Interviewer: The target is the cell wall elongation regulator TseB-like domain-containing protein from Virgibacillus: MYHDIQTSKTTGFSYTKNKVLHETELQEVDSISRFQGKTEYHVVRGSTKKGEDKFVFVPIDKESEKLTIIDASKMISKKNIMEQWKQQCNNCELVEIIPAMVKDKPLWELTYKDSSGRYIFDYLSIYDGTRYEQFRLKSMFN

The starting nanobody, numbered sequentially, is: QVQLVESGGGLVQAGGSLRLSCAASGSISDILAMGWYRQAPGKQRELVAAILTSGRTLYADSVKGRFTLSRDNAKNTVYLQMNSLKPEDTAVYYCNVMTEKDYWGQGTQVTVSS

Designer: All structures and binding outcomes here are predictions, with no measurements behind them.

Interviewer: Is the nanobody's first step, I31M with L58V, an upgrade?

Designer: More of a predicted sidegrade, so the parent sequence stays. The pose shifts, Val58 trades target Tyr119 for Phe121 and Leu137, and Met31 finds no lasting contact.

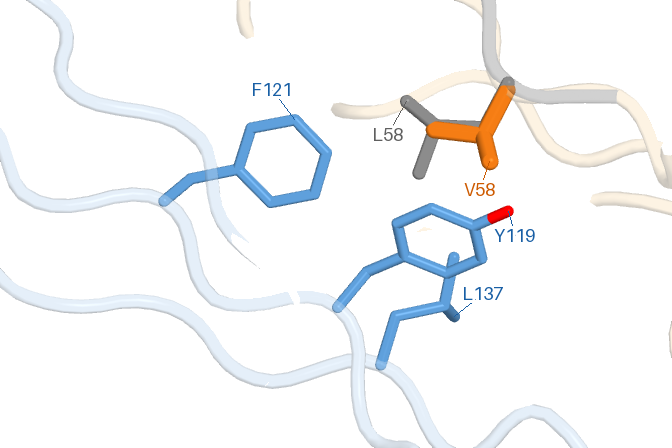
L58V near target Tyr119, Phe121 and Leu137, with the old side chain gray, the new orange and the target blue. Only one of the repeated predictions is pictured each time, with dashes for its possible hydrogen bonds; the text follows the consensus of the predictions, so the two can differ.

Interviewer: Would L32T with M98L help or hurt?

Designer: Help, by prediction, so both carry forward. Thr32 keeps target Phe135 but drops Tyr123. Leu98 only grazes target Arg136 and Leu137, where methionine packed broadly. In the shifted pose, binder Leu52 gains target Phe135 and Leu137, which may compensate.

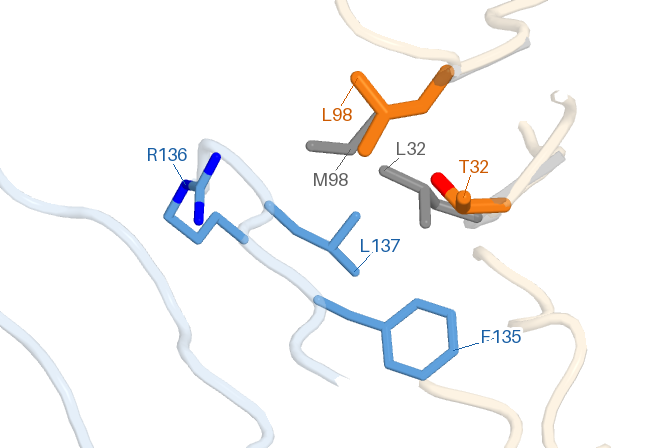
M98L and L32T near target Phe135, Arg136 and Leu137.

Interviewer: Is Y59S with L98G likely to hurt?

Designer: Yes, badly, in the prediction. Position 59 swaps a hydrogen bond to target Gln6 for a backbone one to His3. Gly98, lacking a side chain, loses leucine's light contacts and might loosen its loop.

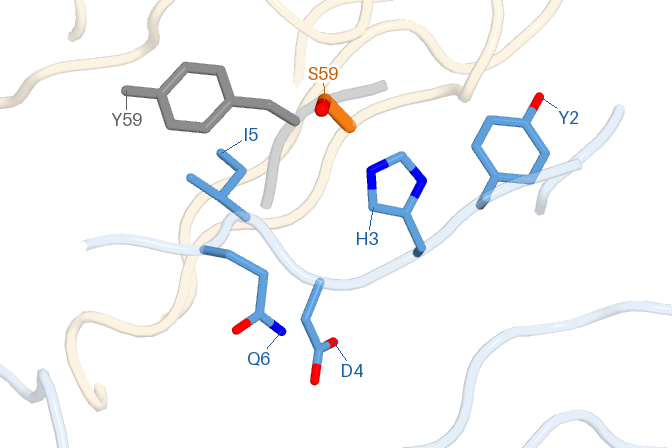
Y59S near target His3 and Gln6.

Interviewer: Does A33N with G55N hold the target more firmly than the parent sequence?

Designer: No, far less firmly, as modelled. Both positions previously just brushed the target; now Asn33 meets its Phe121 and Asn55 its Arg34. But the pose shifts, and framework hydrogen bonds to target Lys138 and Phe141 disappear, possibly outweighing those gains.

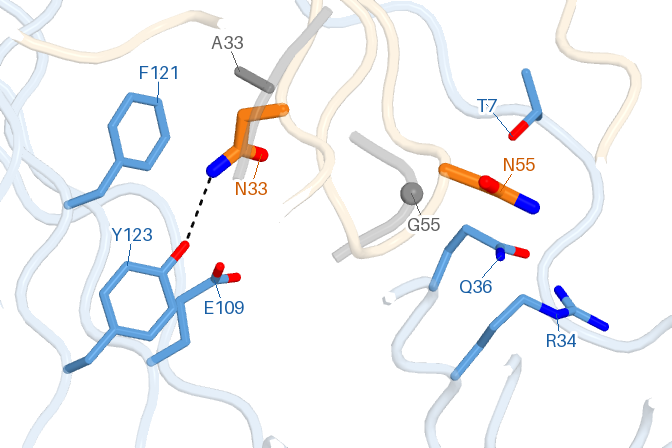
G55N and A33N near target Arg34, Gln36 and Phe121.

Interviewer: Sort L52I with E100T: stronger binder, weaker binder or no change.

Designer: A stronger predicted binder, and the new parent sequence. Ile52 keeps target Phe121, Phe135 and Leu137 and adds Tyr123, so its branching may suit this hydrophobic patch. Position 100 has no stable contact before or after.

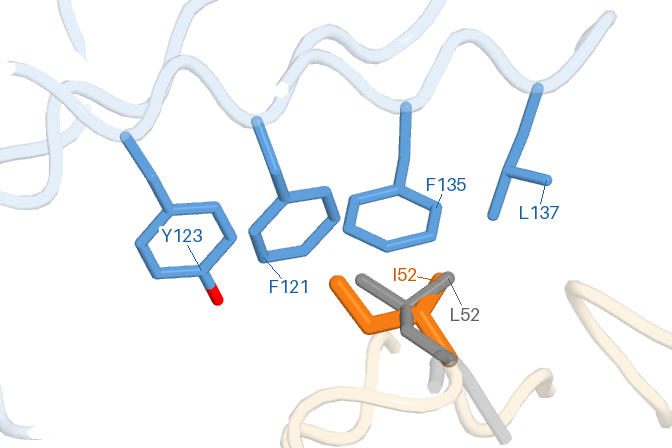
L52I near target Phe121, Tyr123, Phe135 and Leu137.

Interviewer: With T53I and R56K, would binding suffer?

Designer: Yes, predicted binding suffers greatly. Binder Arg56 formed salt bridges with target Glu96 and Glu109 and leaned on Phe35; lysine keeps only Glu96. Ile53 leaves target Phe135 for Gly37 and Tyr123 as the pose moves. Either replacement could be responsible.

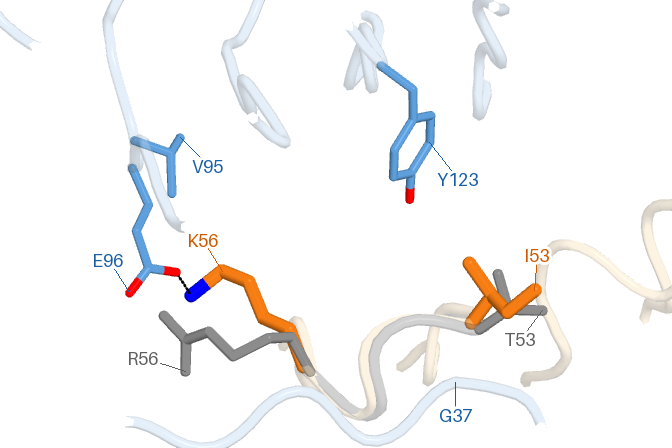
R56K and T53I near target Gly37, Glu96 and Tyr123.

Interviewer: Is R56L with L98I an upgrade?

Designer: No, a large predicted downgrade. In a shifted pose, uncharged Leu56 rests on target Thr111 and forfeits both salt bridges. Ile98 sits more snugly against target Leu137, apparently without making up the difference.

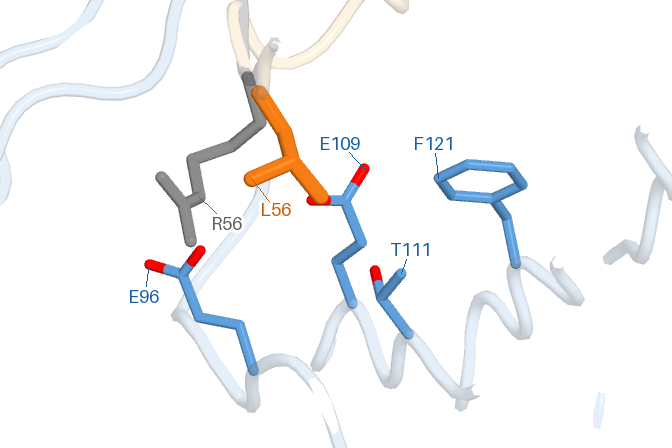
R56L near target Glu96, Glu109 and Thr111.

Interviewer: Would reverting with I52L and L98M help or hurt?

Designer: Hurt, the prediction says. Met98 settles against target Leu137, but Leu52 loses target Tyr123. That supports a preference for isoleucine at 52 without isolating it.

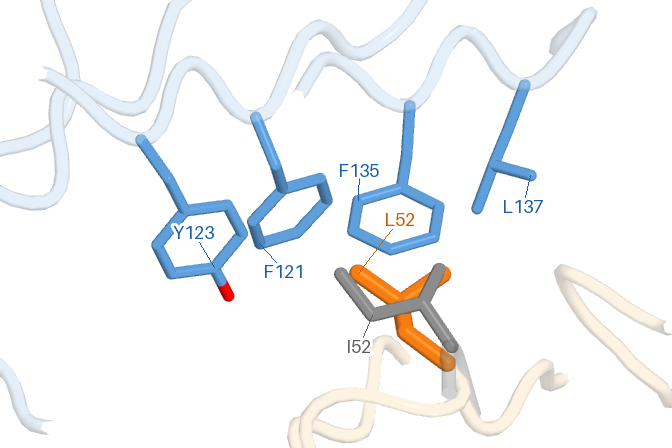
I52L near target Phe121, Tyr123, Phe135 and Leu137.

Interviewer: Is L98V with D102E likely to hurt?

Designer: Yes, it is predicted to. Val98 skims target Leu137 and no longer Arg136, while Glu102 touches target Phe141 as aspartate did. These small differences don't clearly explain the drop.

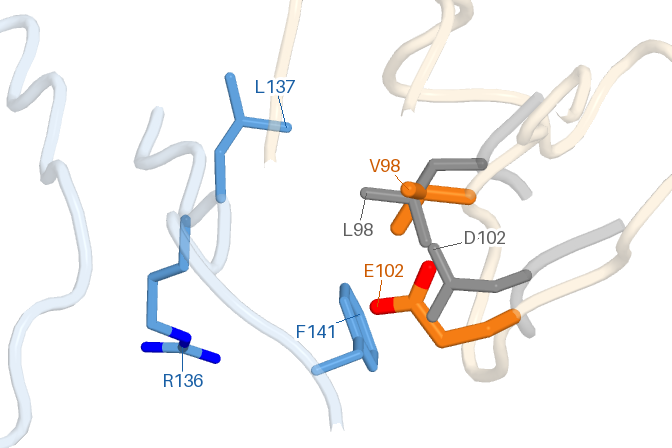
D102E and L98V near target Arg136, Leu137 and Phe141.

Interviewer: Does I52M with D102F leave the target more firmly bound?

Designer: No, the computed hold is much weaker. Binder Phe102 adds target Leu137, but Met52 retains only Phe121 of the target's hydrophobic patch. Flexible methionine may fit there less well than isoleucine.

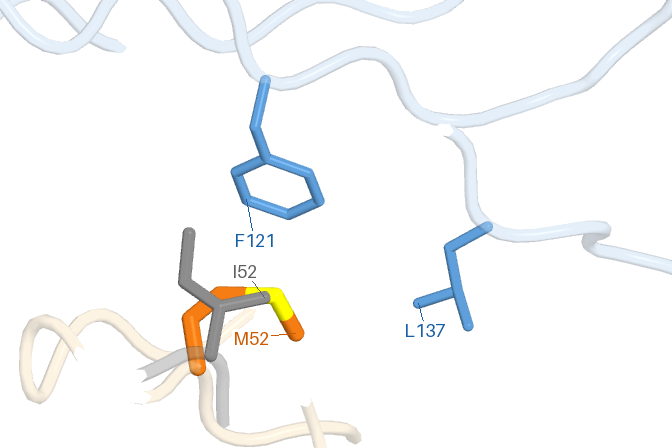
I52M near target Phe121 and Leu137.

Interviewer: Where does A33G with L58I fall: stronger, weaker or unchanged?

Designer: Far weaker, as predicted. Gly33 loses a faint touch on target Leu137, while Ile58 keeps target Tyr119 and Phe121. The contacts don't account for so large a loss.

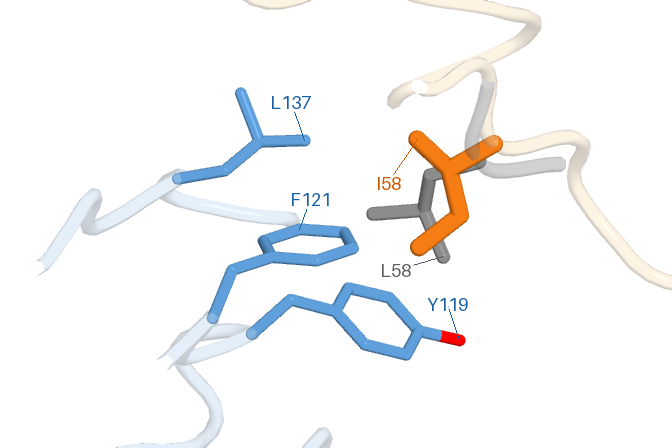
L58I near target Tyr119, Phe121 and Leu137.

Interviewer: Would binding suffer with S54R and R56N?

Designer: Yes, modelled binding suffers. Arg54 pairs with target Glu133, but approaches the like-charged Lys103 and loses serine's hydrogen bonds to Lys38 and Tyr123. Neutral Asn56 makes hydrogen bonds to target Gln36 and Glu109 in place of the salt bridges.

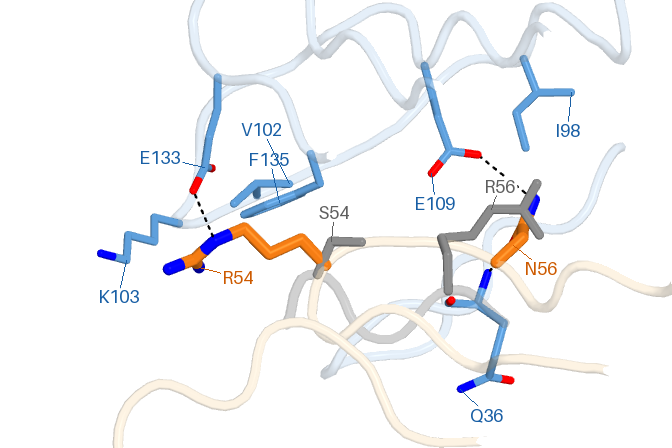
S54R and R56N near target Gln36, Lys103, Glu109 and Glu133.

Interviewer: Is T53R with R56I an upgrade?

Designer: Yes, a predicted upgrade, and both join the parent sequence. The pose shifts, and Arg53 leaves target Phe135 to lie against Phe35, Val102 and Tyr123, with a backbone hydrogen bond to Gly37 and a salt bridge to Glu133. Ile56 simply rests on target Glu96. Arginine's long stem and charged tip at 53 may offset the bridges lost at 56.

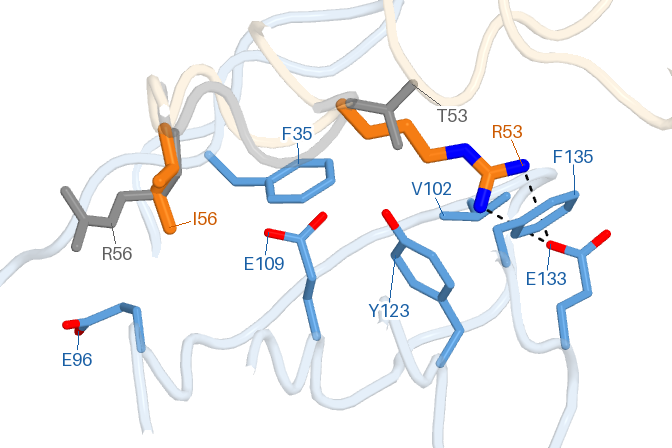
R56I and T53R near target Phe35, Glu96, Val102, Tyr123 and Glu133.

Interviewer: Would A33S with R53L help or hurt?

Designer: Neither, really, by prediction, so the parent sequence stands. Leu53 keeps target Phe35, Val102 and Gly37 but loses Tyr123 and Glu133, suggesting that salt bridge is dispensable. Ser33, like alanine, hardly reaches the target.

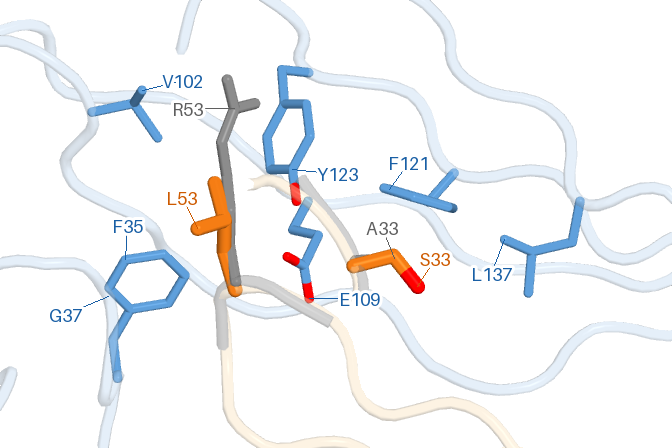
R53L and A33S near target Phe35, Gly37, Val102 and Phe121.

Interviewer: Is S54G with L58S likely to hurt?

Designer: Yes, the expected loss is large. Ser54 nestled against target Phe35 and Ile98 and hydrogen-bonded to Gln36 and Glu109; glycine makes only glancing contact. Ser58 hydrogen-bonds to target Tyr119 but gives up leucine's hydrophobic contacts with Val95 and Phe121.

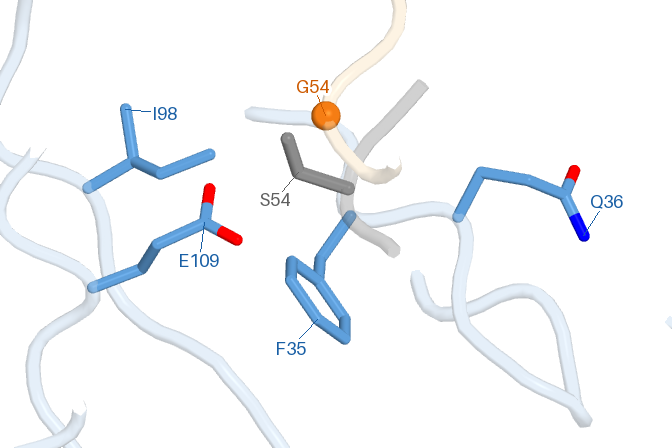
S54G near target Phe35, Gln36, Ile98 and Glu109.

Interviewer: Does S54N with L58I grip more firmly than the parent sequence?

Designer: No, much less firmly, as computed. Asn54 loses serine's hydrogen bonds and merely brushes target Gln36. Ile58 only grazes target Tyr119 and Leu137. Similar chemistry seems insufficient when the shapes differ.

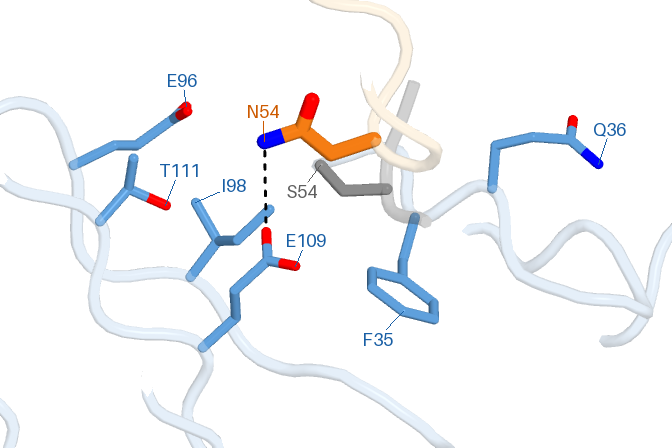
S54N near target Phe35, Gln36, Ile98 and Glu109.

Interviewer: Classify S54D with Y59I: stronger, weaker or no change.

Designer: Far weaker in the prediction, with no reliable pose to read contacts from. Binder Tyr59 scarcely met target Tyr119, while Ser54 hydrogen-bonded to target Glu109. Aspartate might repel that glutamate, though this is conjecture.

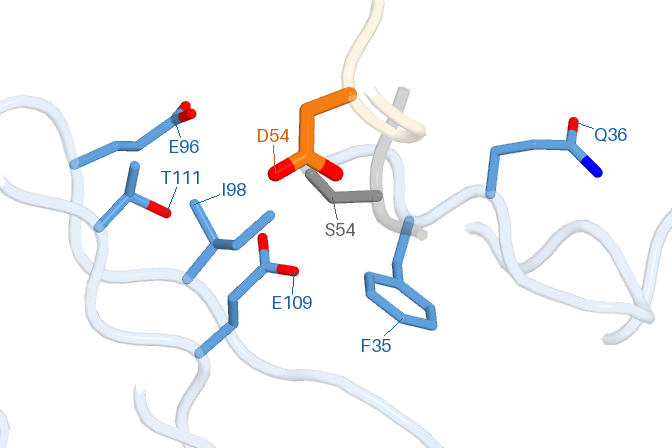
S54D with target Gln36, Glu96 and Glu109.

Interviewer: If R53Y and L98I were made, would binding suffer?

Designer: Yes, predicted binding falls steeply. Tyr53 keeps arginine's packing partners without the salt bridge, and Ile98 loses target Phe135 and most contact with Leu137. The pose shifts, drawing binder Ile52 off target Glu109 and Thr111. Since Leu53 managed without the bridge, ring bulk or the replacement at 98 seems a likelier cause.

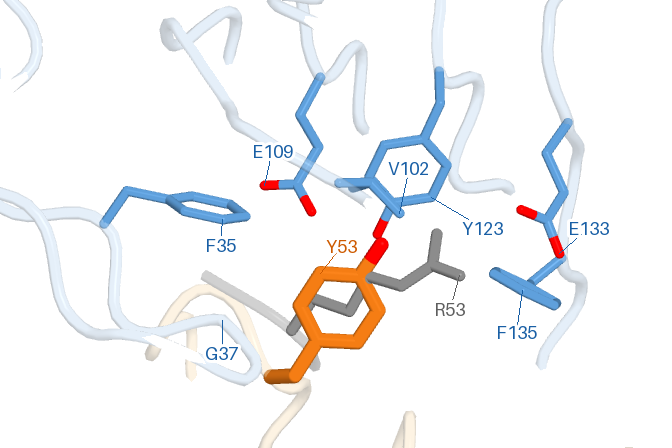
R53Y near target Phe35, Gly37, Val102, Tyr123 and Glu133.

Interviewer: Which design comes out best?

Designer: The one carrying L32T, L52I, T53R, R56I, M98L and E100T, predicted to be far better than the start, with a confidently modelled interface: QVQLVESGGGLVQAGGSLRLSCAASGSISDITAMGWYRQAPGKQRELVAAIIRSGITLYADSVKGRFTLSRDNAKNTVYLQMNSLKPEDTAVYYCNVLTTKDYWGQGTQVTVSS

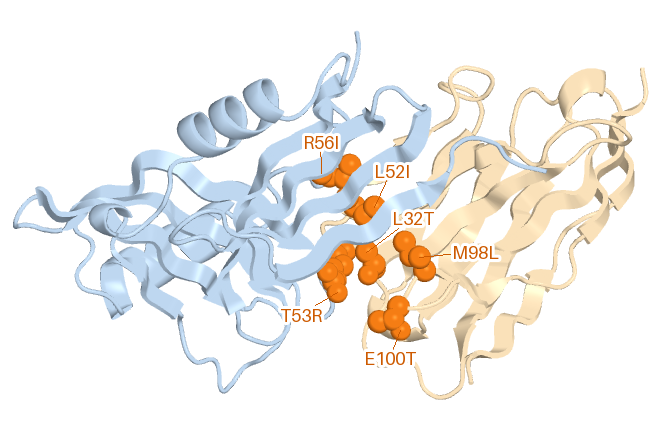
The final complex, with the target pale blue, the binder pale orange and replaced side chains as orange spheres.

Interviewer: What does this target want from a binder?

Designer: The predictions favor a closely fitted CDR2 loop. That means isoleucine at 52 against target Glu109, Thr111 and Phe121; arginine, or perhaps leucine, at 53 against target Phe35 and Val102; a small hydrogen-bonding serine at 54 beside target Gln36 and Glu109; and leucine at 58 on target Val95, Tyr119 and Phe121. Isoleucine works at 56 alongside Arg53, though the other steps removing Arg56 fare worse.

They also favor leucine at 98 against target Phe135 and Leu137, with the nanobody's framework residues Tyr37, Gln44 to Leu47 and Trp104 holding the target from Lys138 to Phe141.

Because replacements come in pairs, blame is tentative, but the predictions discourage glycine at binder positions 33, 54 and 98, methionine at 52, larger or charged side chains at 54, and even conservative substitutes for leucine at 98.